Designing a minibinder against alpha-aminoadipate carrier protein

A phenylalanine on a strand of alpha-aminoadipate carrier protein is the landmark of the site considered here, which also takes in neighbouring strands, a lysine-bearing loop and a cysteine-containing turn. The binder is a helical protein of 91 residues. All structures and outcomes below are computed, and none has been tested in the laboratory.

Target sequence: MEINKSLTLEPRGYTGFLHIRCEHCGKTKTFCTKHQLSYYGCKECGEKTDLKNLKLAFINCECGGMARYFTNETAELIELNCINCGMPVALKYNAKKKLYETIRS

Starting binder: NNMDDEFELLADELSKIDPLLSQQIQAVFFLIDKVENERDIRRVARLARRVGVSEKDVDSAIKELKKDPKLKKKFKRFRKRRLIRLKKELQ

The two are predicted to dock like this:
Amino acid sequence: MEINKSLTLEPRGYTGFLHIRCEHCGKTKTFCTKHQLSYYGCKECGEKTDLKNLKLAFINCECGGMARYFTNETAELIELNCINCGMPVALKYNAKKKLYETIRS
Amino acid sequence: NNMDDEFELLADELSKIDPLLSQQIQAVFFLIDKVENERDIRRVARLARRVGVSEKDVDSAIKELKKDPKLKKKFKRFRKRRLIRLKKELQ
């Protein structure tokens, strides 16, 4: 028996750390929210981006800072700043795990 | 909550000036509500320290917030009431 995805496997919305690219203008915003969001309202262009099937992105910075983001990025390589030290951290999409993970080198 | 919504609006304004600081302050406020154990406390404290917040600064900011009619002036230093409550609960 499969668990009903509308009731148990799909989140009611995304909360916590998010890195979202507006699907309409391409600008990104990295933020943290207590709300459970089903869409992202872009302040640059005013359009909404639906938040569905977001990927996890794991930052593991050299400073020891670790964070988990939800993202709608589709590129193989993305960059986020470490929340602890501010340094840019490169992430690569791991297709087997279906998530972004930190590139160390 | 109306206070959490006001905080997010202020964080948006701060992000226009200092995006990293805005993200760090948002992270502190988010994580303090999610603390479930002592490891979570240490993680929040480390992050708060990196944004220039000490225990004494937290206490001072709460005292100033009680006197300050405009919360926006204190926003970039963080919303500290929940951090202090968390520290008290762990003692």

Binder helix 2 initially lies across the target's Phe17, Cys32 and Ile83. Helix 1 offers acidic side chains to the target's lysines and His35, while helix 3 meets the target's Ile83 and Asn84. Each design is made from the reference, meaning the best design so far, and compared with it. Substitutions are always in the binder, and target residues are marked as such.

Design 1. A27F, in helix 2, ranks far lower than the starting binder. Ala27 rests against the target's Phe17, and with phenylalanine in its place the model finds no convincing way to dock the binder. The helix probably sits too close here to accommodate a ring. Alanine stays.

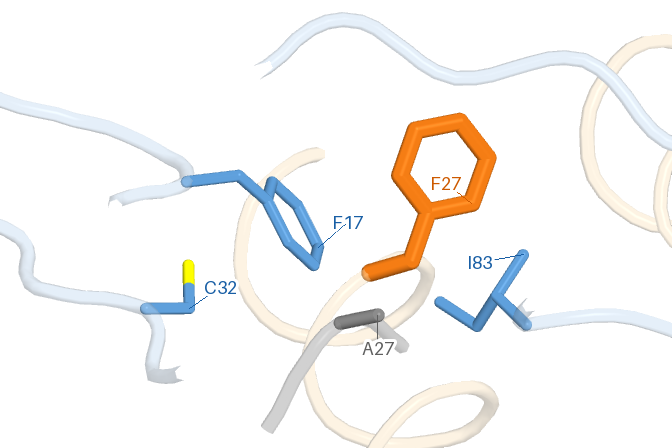
A27F beside the target's Phe17, Cys32 and Ile83, with the old side chain in gray, the new one in orange and target residues in blue. Here and below, any dashes link polar atoms that lie close in one sampled model; the text counts only contacts that most of the models share.

Design 2. S15Y, in helix 1, comes out ahead in the prediction. Ser15 only grazes the target's Lys29, whereas tyrosine lies against that lysine and hydrogen bonds to the backbone of target Thr30. A ring with a polar tip plausibly suits this strand by covering the lysine's hydrocarbon stem while reaching the main chain. This becomes the reference.

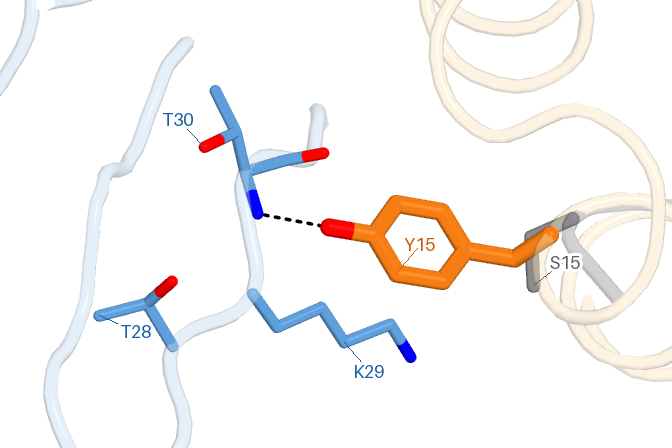
S15Y with the target's Thr28, Lys29 and Thr30.

Design 3. L71N, in a binder loop, scores above the reference. Neither residue keeps in contact with the target, and packing is actually lost elsewhere, between Gln26 and target Phe31 and between Arg50 and target Asn84. The contacts do not explain the gain, though asparagine may suit the loop better. It is carried forward.

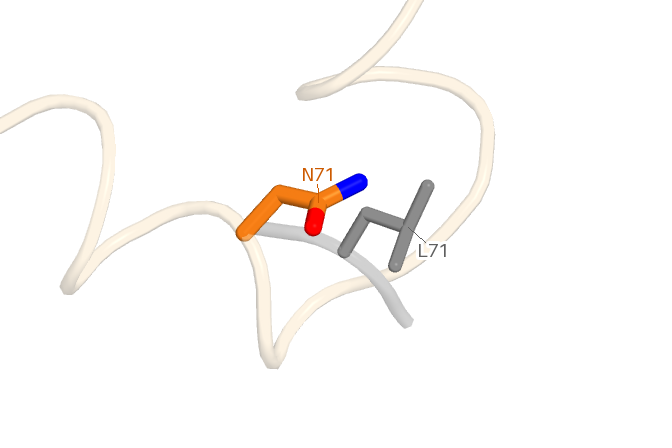
L71N, with no target residue near enough to draw.

Design 4. With R43S, in helix 3, predicted affinity decreases sharply. Arg43 just brushes the target's Met66, and serine makes no lasting contact. Along the same helix, Leu47 leaves target Ile83 and Arg50 loses its hydrogen bond to the backbone of target Asn84. New packing by Asp4 on target Lys34, and by Leu20 and Gln23 on target Ile83, does not compensate. Arginine may help position helix 3, and it is retained.

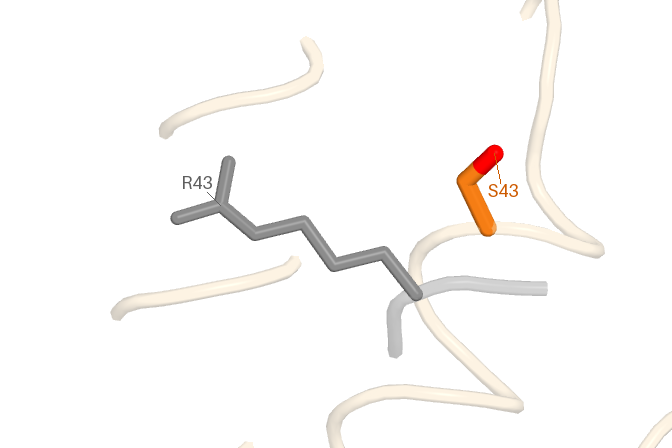
R43S, with the old binder overlaid on the new pose and no target residue within drawing range.

Design 5. K66E, in helix 4, ranks lower. Neither side chain engages the target, but Leu47 again comes off target Ile83. Any effect of the charge reversal is presumably indirect, and the reference is unchanged.

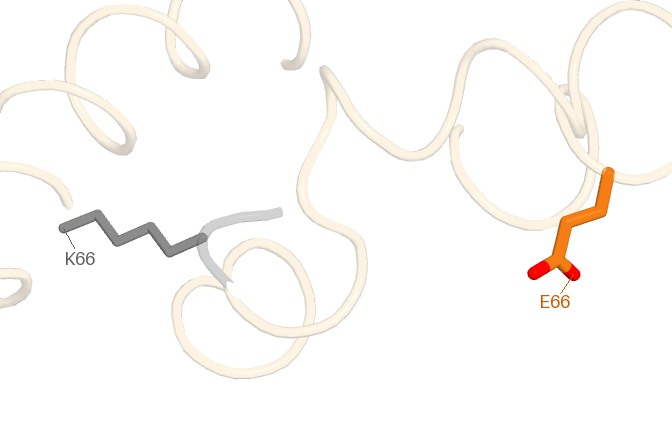
K66E, with the old binder superposed on the new pose and no target residue close enough to show.

Design 6. L31F, in helix 2, is expected to reduce affinity. Phenylalanine packs against the target's Phe17 just as leucine does. Gln26 regains target Phe31, and Arg50 both packs against and hydrogen bonds to target Asn84, so the contacts give no clear reason for the decline. Leucine's shape may simply fit better, and it stays.

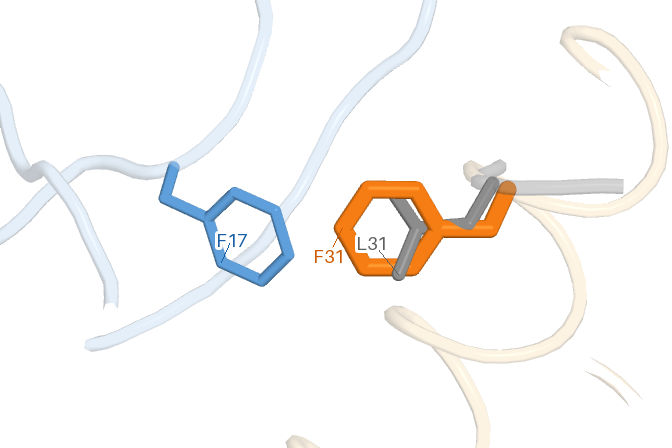
L31F next to the target's Phe17.

Design 7. L20W, in helix 2, comes out far behind in the prediction. Leu20 sits on the target's Gly86. Tryptophan keeps that contact, extends to target Cys85 and hydrogen bonds to the backbone of target Cys82. The added contacts do not account for the result, but the bulky ring may sit awkwardly against this turn. It is not kept.

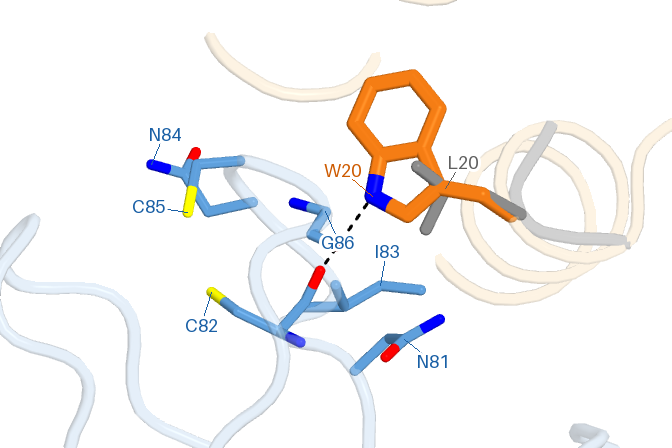
L20W with the target's Asn81, Cys82, Ile83, Asn84, Cys85 and Gly86.

Design 8. L20Y and D33Y in helix 2, together with R46G in helix 3, score far below the reference. In the reference, Leu20 covers target Gly86, Asp33 forms a salt bridge with target Lys34, and Arg46 lightly touches target Asn84. The variant has no reliable docked arrangement. Another ring at position 20, a lost charge pair and a helix-weakening glycine could each contribute, and all are dropped.

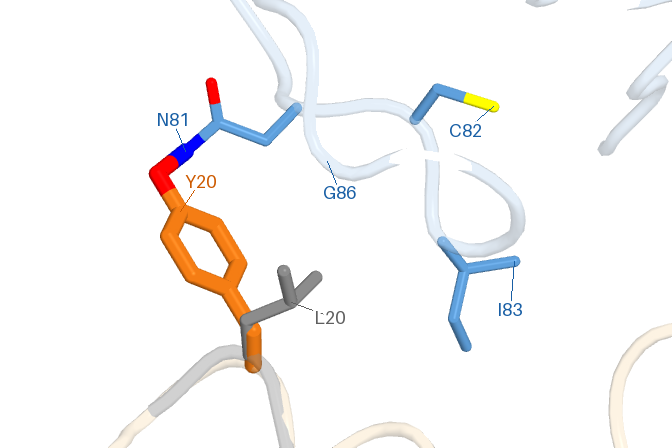
L20Y with the target's Asn81, Cys82, Ile83 and Gly86.

Design 9. L31K, in helix 2, is expected to reduce affinity greatly. Lysine scarcely reaches the target's Phe17, which leucine covers. Leu47 also loses target Ile83, although Gln26 picks up target Phe31. Taken with design 6, this suggests that the position needs a nonpolar side chain and prefers an aliphatic one. Leucine remains.

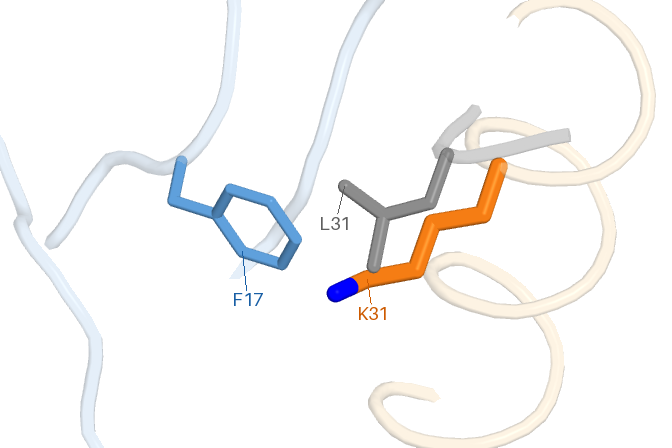
L31K next to the target's Phe17.

Design 10. With K34T in helix 2 and R82I in helix 5, predicted affinity increases. Neither position holds a contact with the target before or after, but Arg50 resumes packing against target Asn84. Shedding positive charge might help opposite a lysine-rich site, although the effects of the two substitutions cannot be separated. Both enter the reference.

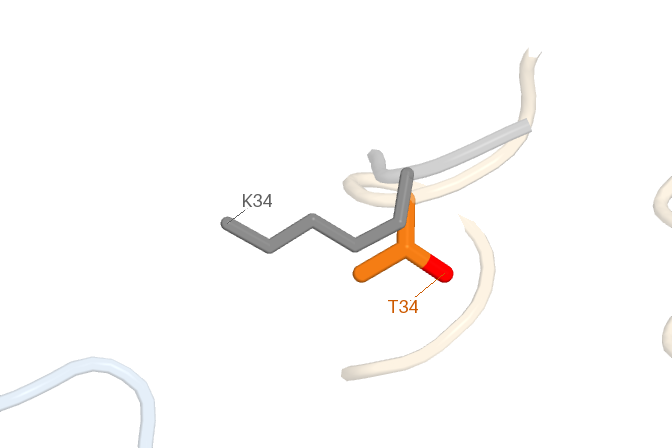
K34T, with no target residue near enough to appear.

Design 11. F30D, in helix 2, ranks far lower. Phe30 spreads over the target's Gly16, Phe17, Cys32, Thr33 and Lys34, and with aspartate there the complex can no longer be placed with confidence. A short, charged side chain probably cannot replace the ring's broad nonpolar cover, even with a target lysine nearby. Phenylalanine is kept.

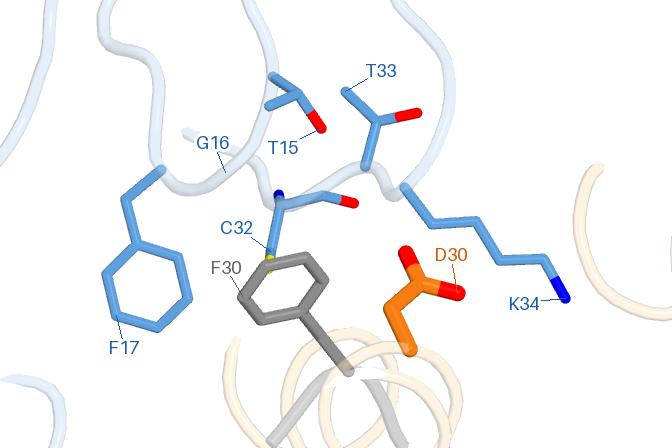
F30D among the target's Thr15, Gly16, Phe17, Cys32, Thr33 and Lys34.

Design 12. N2S, at the start of helix 1, scores about level with the reference. Neither small polar residue has a persistent target contact, which fits the lack of effect. The reference stands.

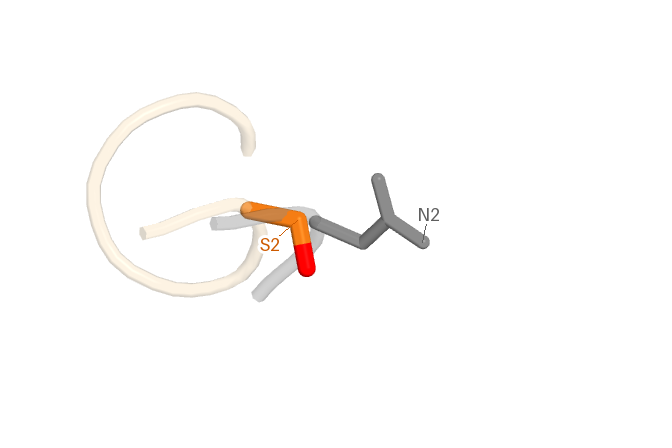
N2S, with no target residue in drawing range.

Design 13. K72R, F78I and R79V, all in helix 5, come out ahead in the prediction. Positions 72 and 78 have no stable target contact in either version. Arg79 lies near the like-charged target Lys34, and valine removes that pairing. New packing appears between Leu20 and target Asn81, Ala27 and target Ile83, and Asp33 and target Lys34. Reduced repulsion is a plausible cause, but no substitution is tested alone. All are carried forward.

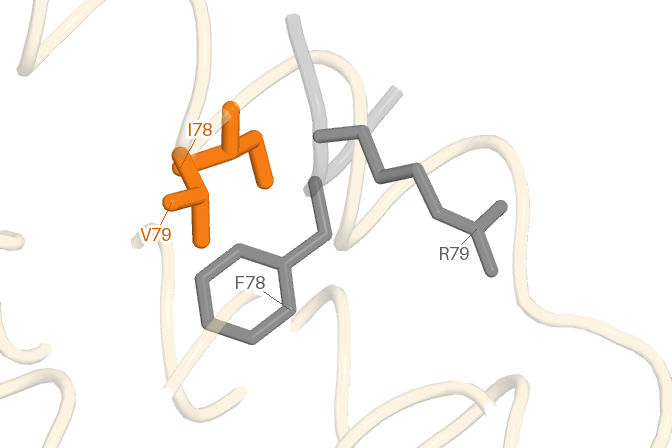
R79V and F78I, with the old binder overlaid on the new pose and no target residue close enough to draw.

Design 14. Q23M in helix 2, with R46S and L47F in helix 3, scores far below the reference. Gln23 rests on target Thr30, while methionine also reaches the target's Phe17, Phe31, Cys32, Tyr69 and Ile83. Serine gives up Arg46's hydrogen bond to target Asn84, and Phe47 keeps target Ile83 but loses Leu47's contact with target Asn84. Leu20, Ala27 and Leu31 part from the target's Asn81, Ile83 and Phe17, respectively. Methionine may crowd its neighbours, or the lost hold on the asparagine may matter more. None is retained.

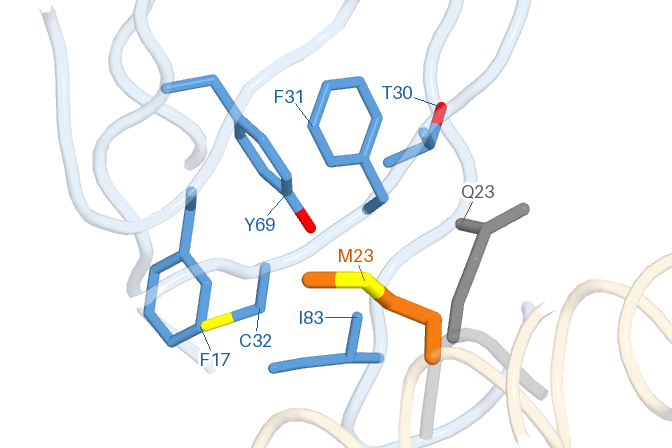
Q23M with the target's Phe17, Thr30, Phe31, Cys32, Tyr69 and Ile83.

Design 15. Y15S, which restores the original helix 1 residue, ranks lower. Tyrosine's packing on target Lys29 and its hydrogen bond to the backbone of target Thr30 give way to a faint touch on the lysine. This mirrors design 2 and supports the value of those contacts, so tyrosine stays.

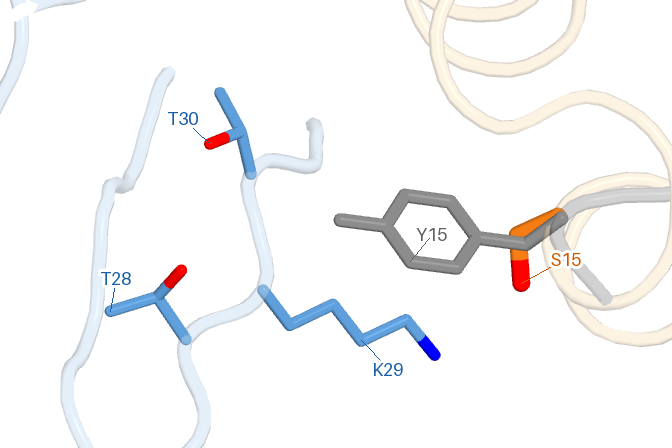
Y15S with the target's Thr28, Lys29 and Thr30.

Design 16. With D33Y in helix 2 and R50I in helix 3, predicted affinity decreases steeply. Tyrosine still lies against target Lys34 but cannot form aspartate's salt bridge. Arg50 packs on target Asn84 and hydrogen bonds to its backbone, whereas isoleucine only skims the target's Ile83 and Asn84. Arg46 also loses its bond to that asparagine, Leu20 leaves target Asn81, and Ala27 leaves target Ile83. Either lost polar anchor could be responsible, and both substitutions are discarded.

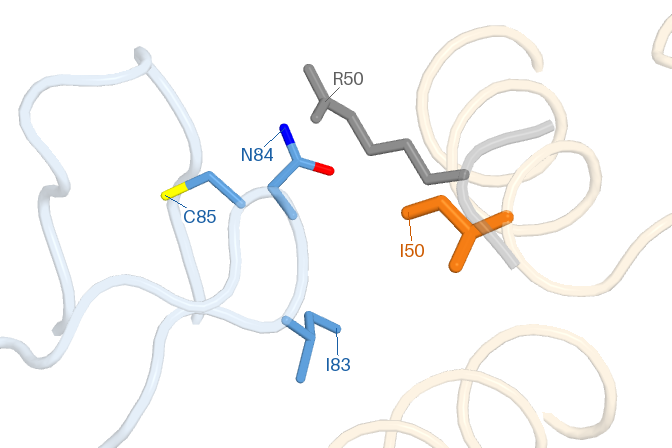
R50I with the target's Ile83, Asn84 and Cys85.

The best overall is design 13, which carries S15Y, K34T, L71N, K72R, F78I, R79V and R82I. It ranks far higher than the starting binder, and its interface is predicted with confidence.

Final binder: NNMDDEFELLADELYKIDPLLSQQIQAVFFLIDTVENERDIRRVARLARRVGVSEKDVDSAIKELKKDPKNRKKFKRIVKRILIRLKKELQ

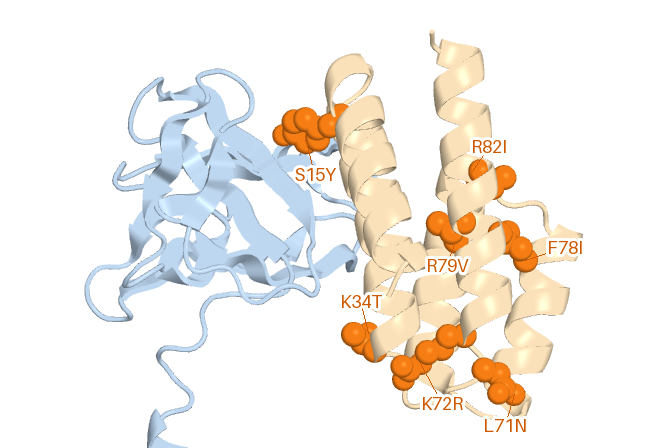
The whole final complex, with the target in pale blue, the binder in pale orange and side chains that differ from the start as orange spheres.

The predictions favor a close nonpolar fit of helix 2 around the target's Phe17: a small residue at binder position 27, an aromatic ring at 30 and leucine at 31. They also favor leucine over tryptophan at 20, against target Gly86, and tyrosine at 15, against the target's Lys29 and Thr30.

Around this core, the favored model pairs Asp4 and Asp33 with target Lys34, Asp12 with target Lys29, and Glu8 with target His35. Gln24 and Gln26 hydrogen bond to the backbone at target Ile83 and Cys32. On helix 3, Arg43 bonds to the backbone of target Met66, while Arg46, Leu47 and Arg50 gather around the target's Ile83 and Asn84. Of these surrounding positions, only 43 is tested alone.

The predictions argue against large rings at 20 and 27, charged residues at 30 and 31, and shortening the helix 3 arginines. Less positive charge near target Lys34 may also help, and binder Lys76 still lies close to it. Extra contacts alone are a poor guide, since several designs gain them and still rank lower.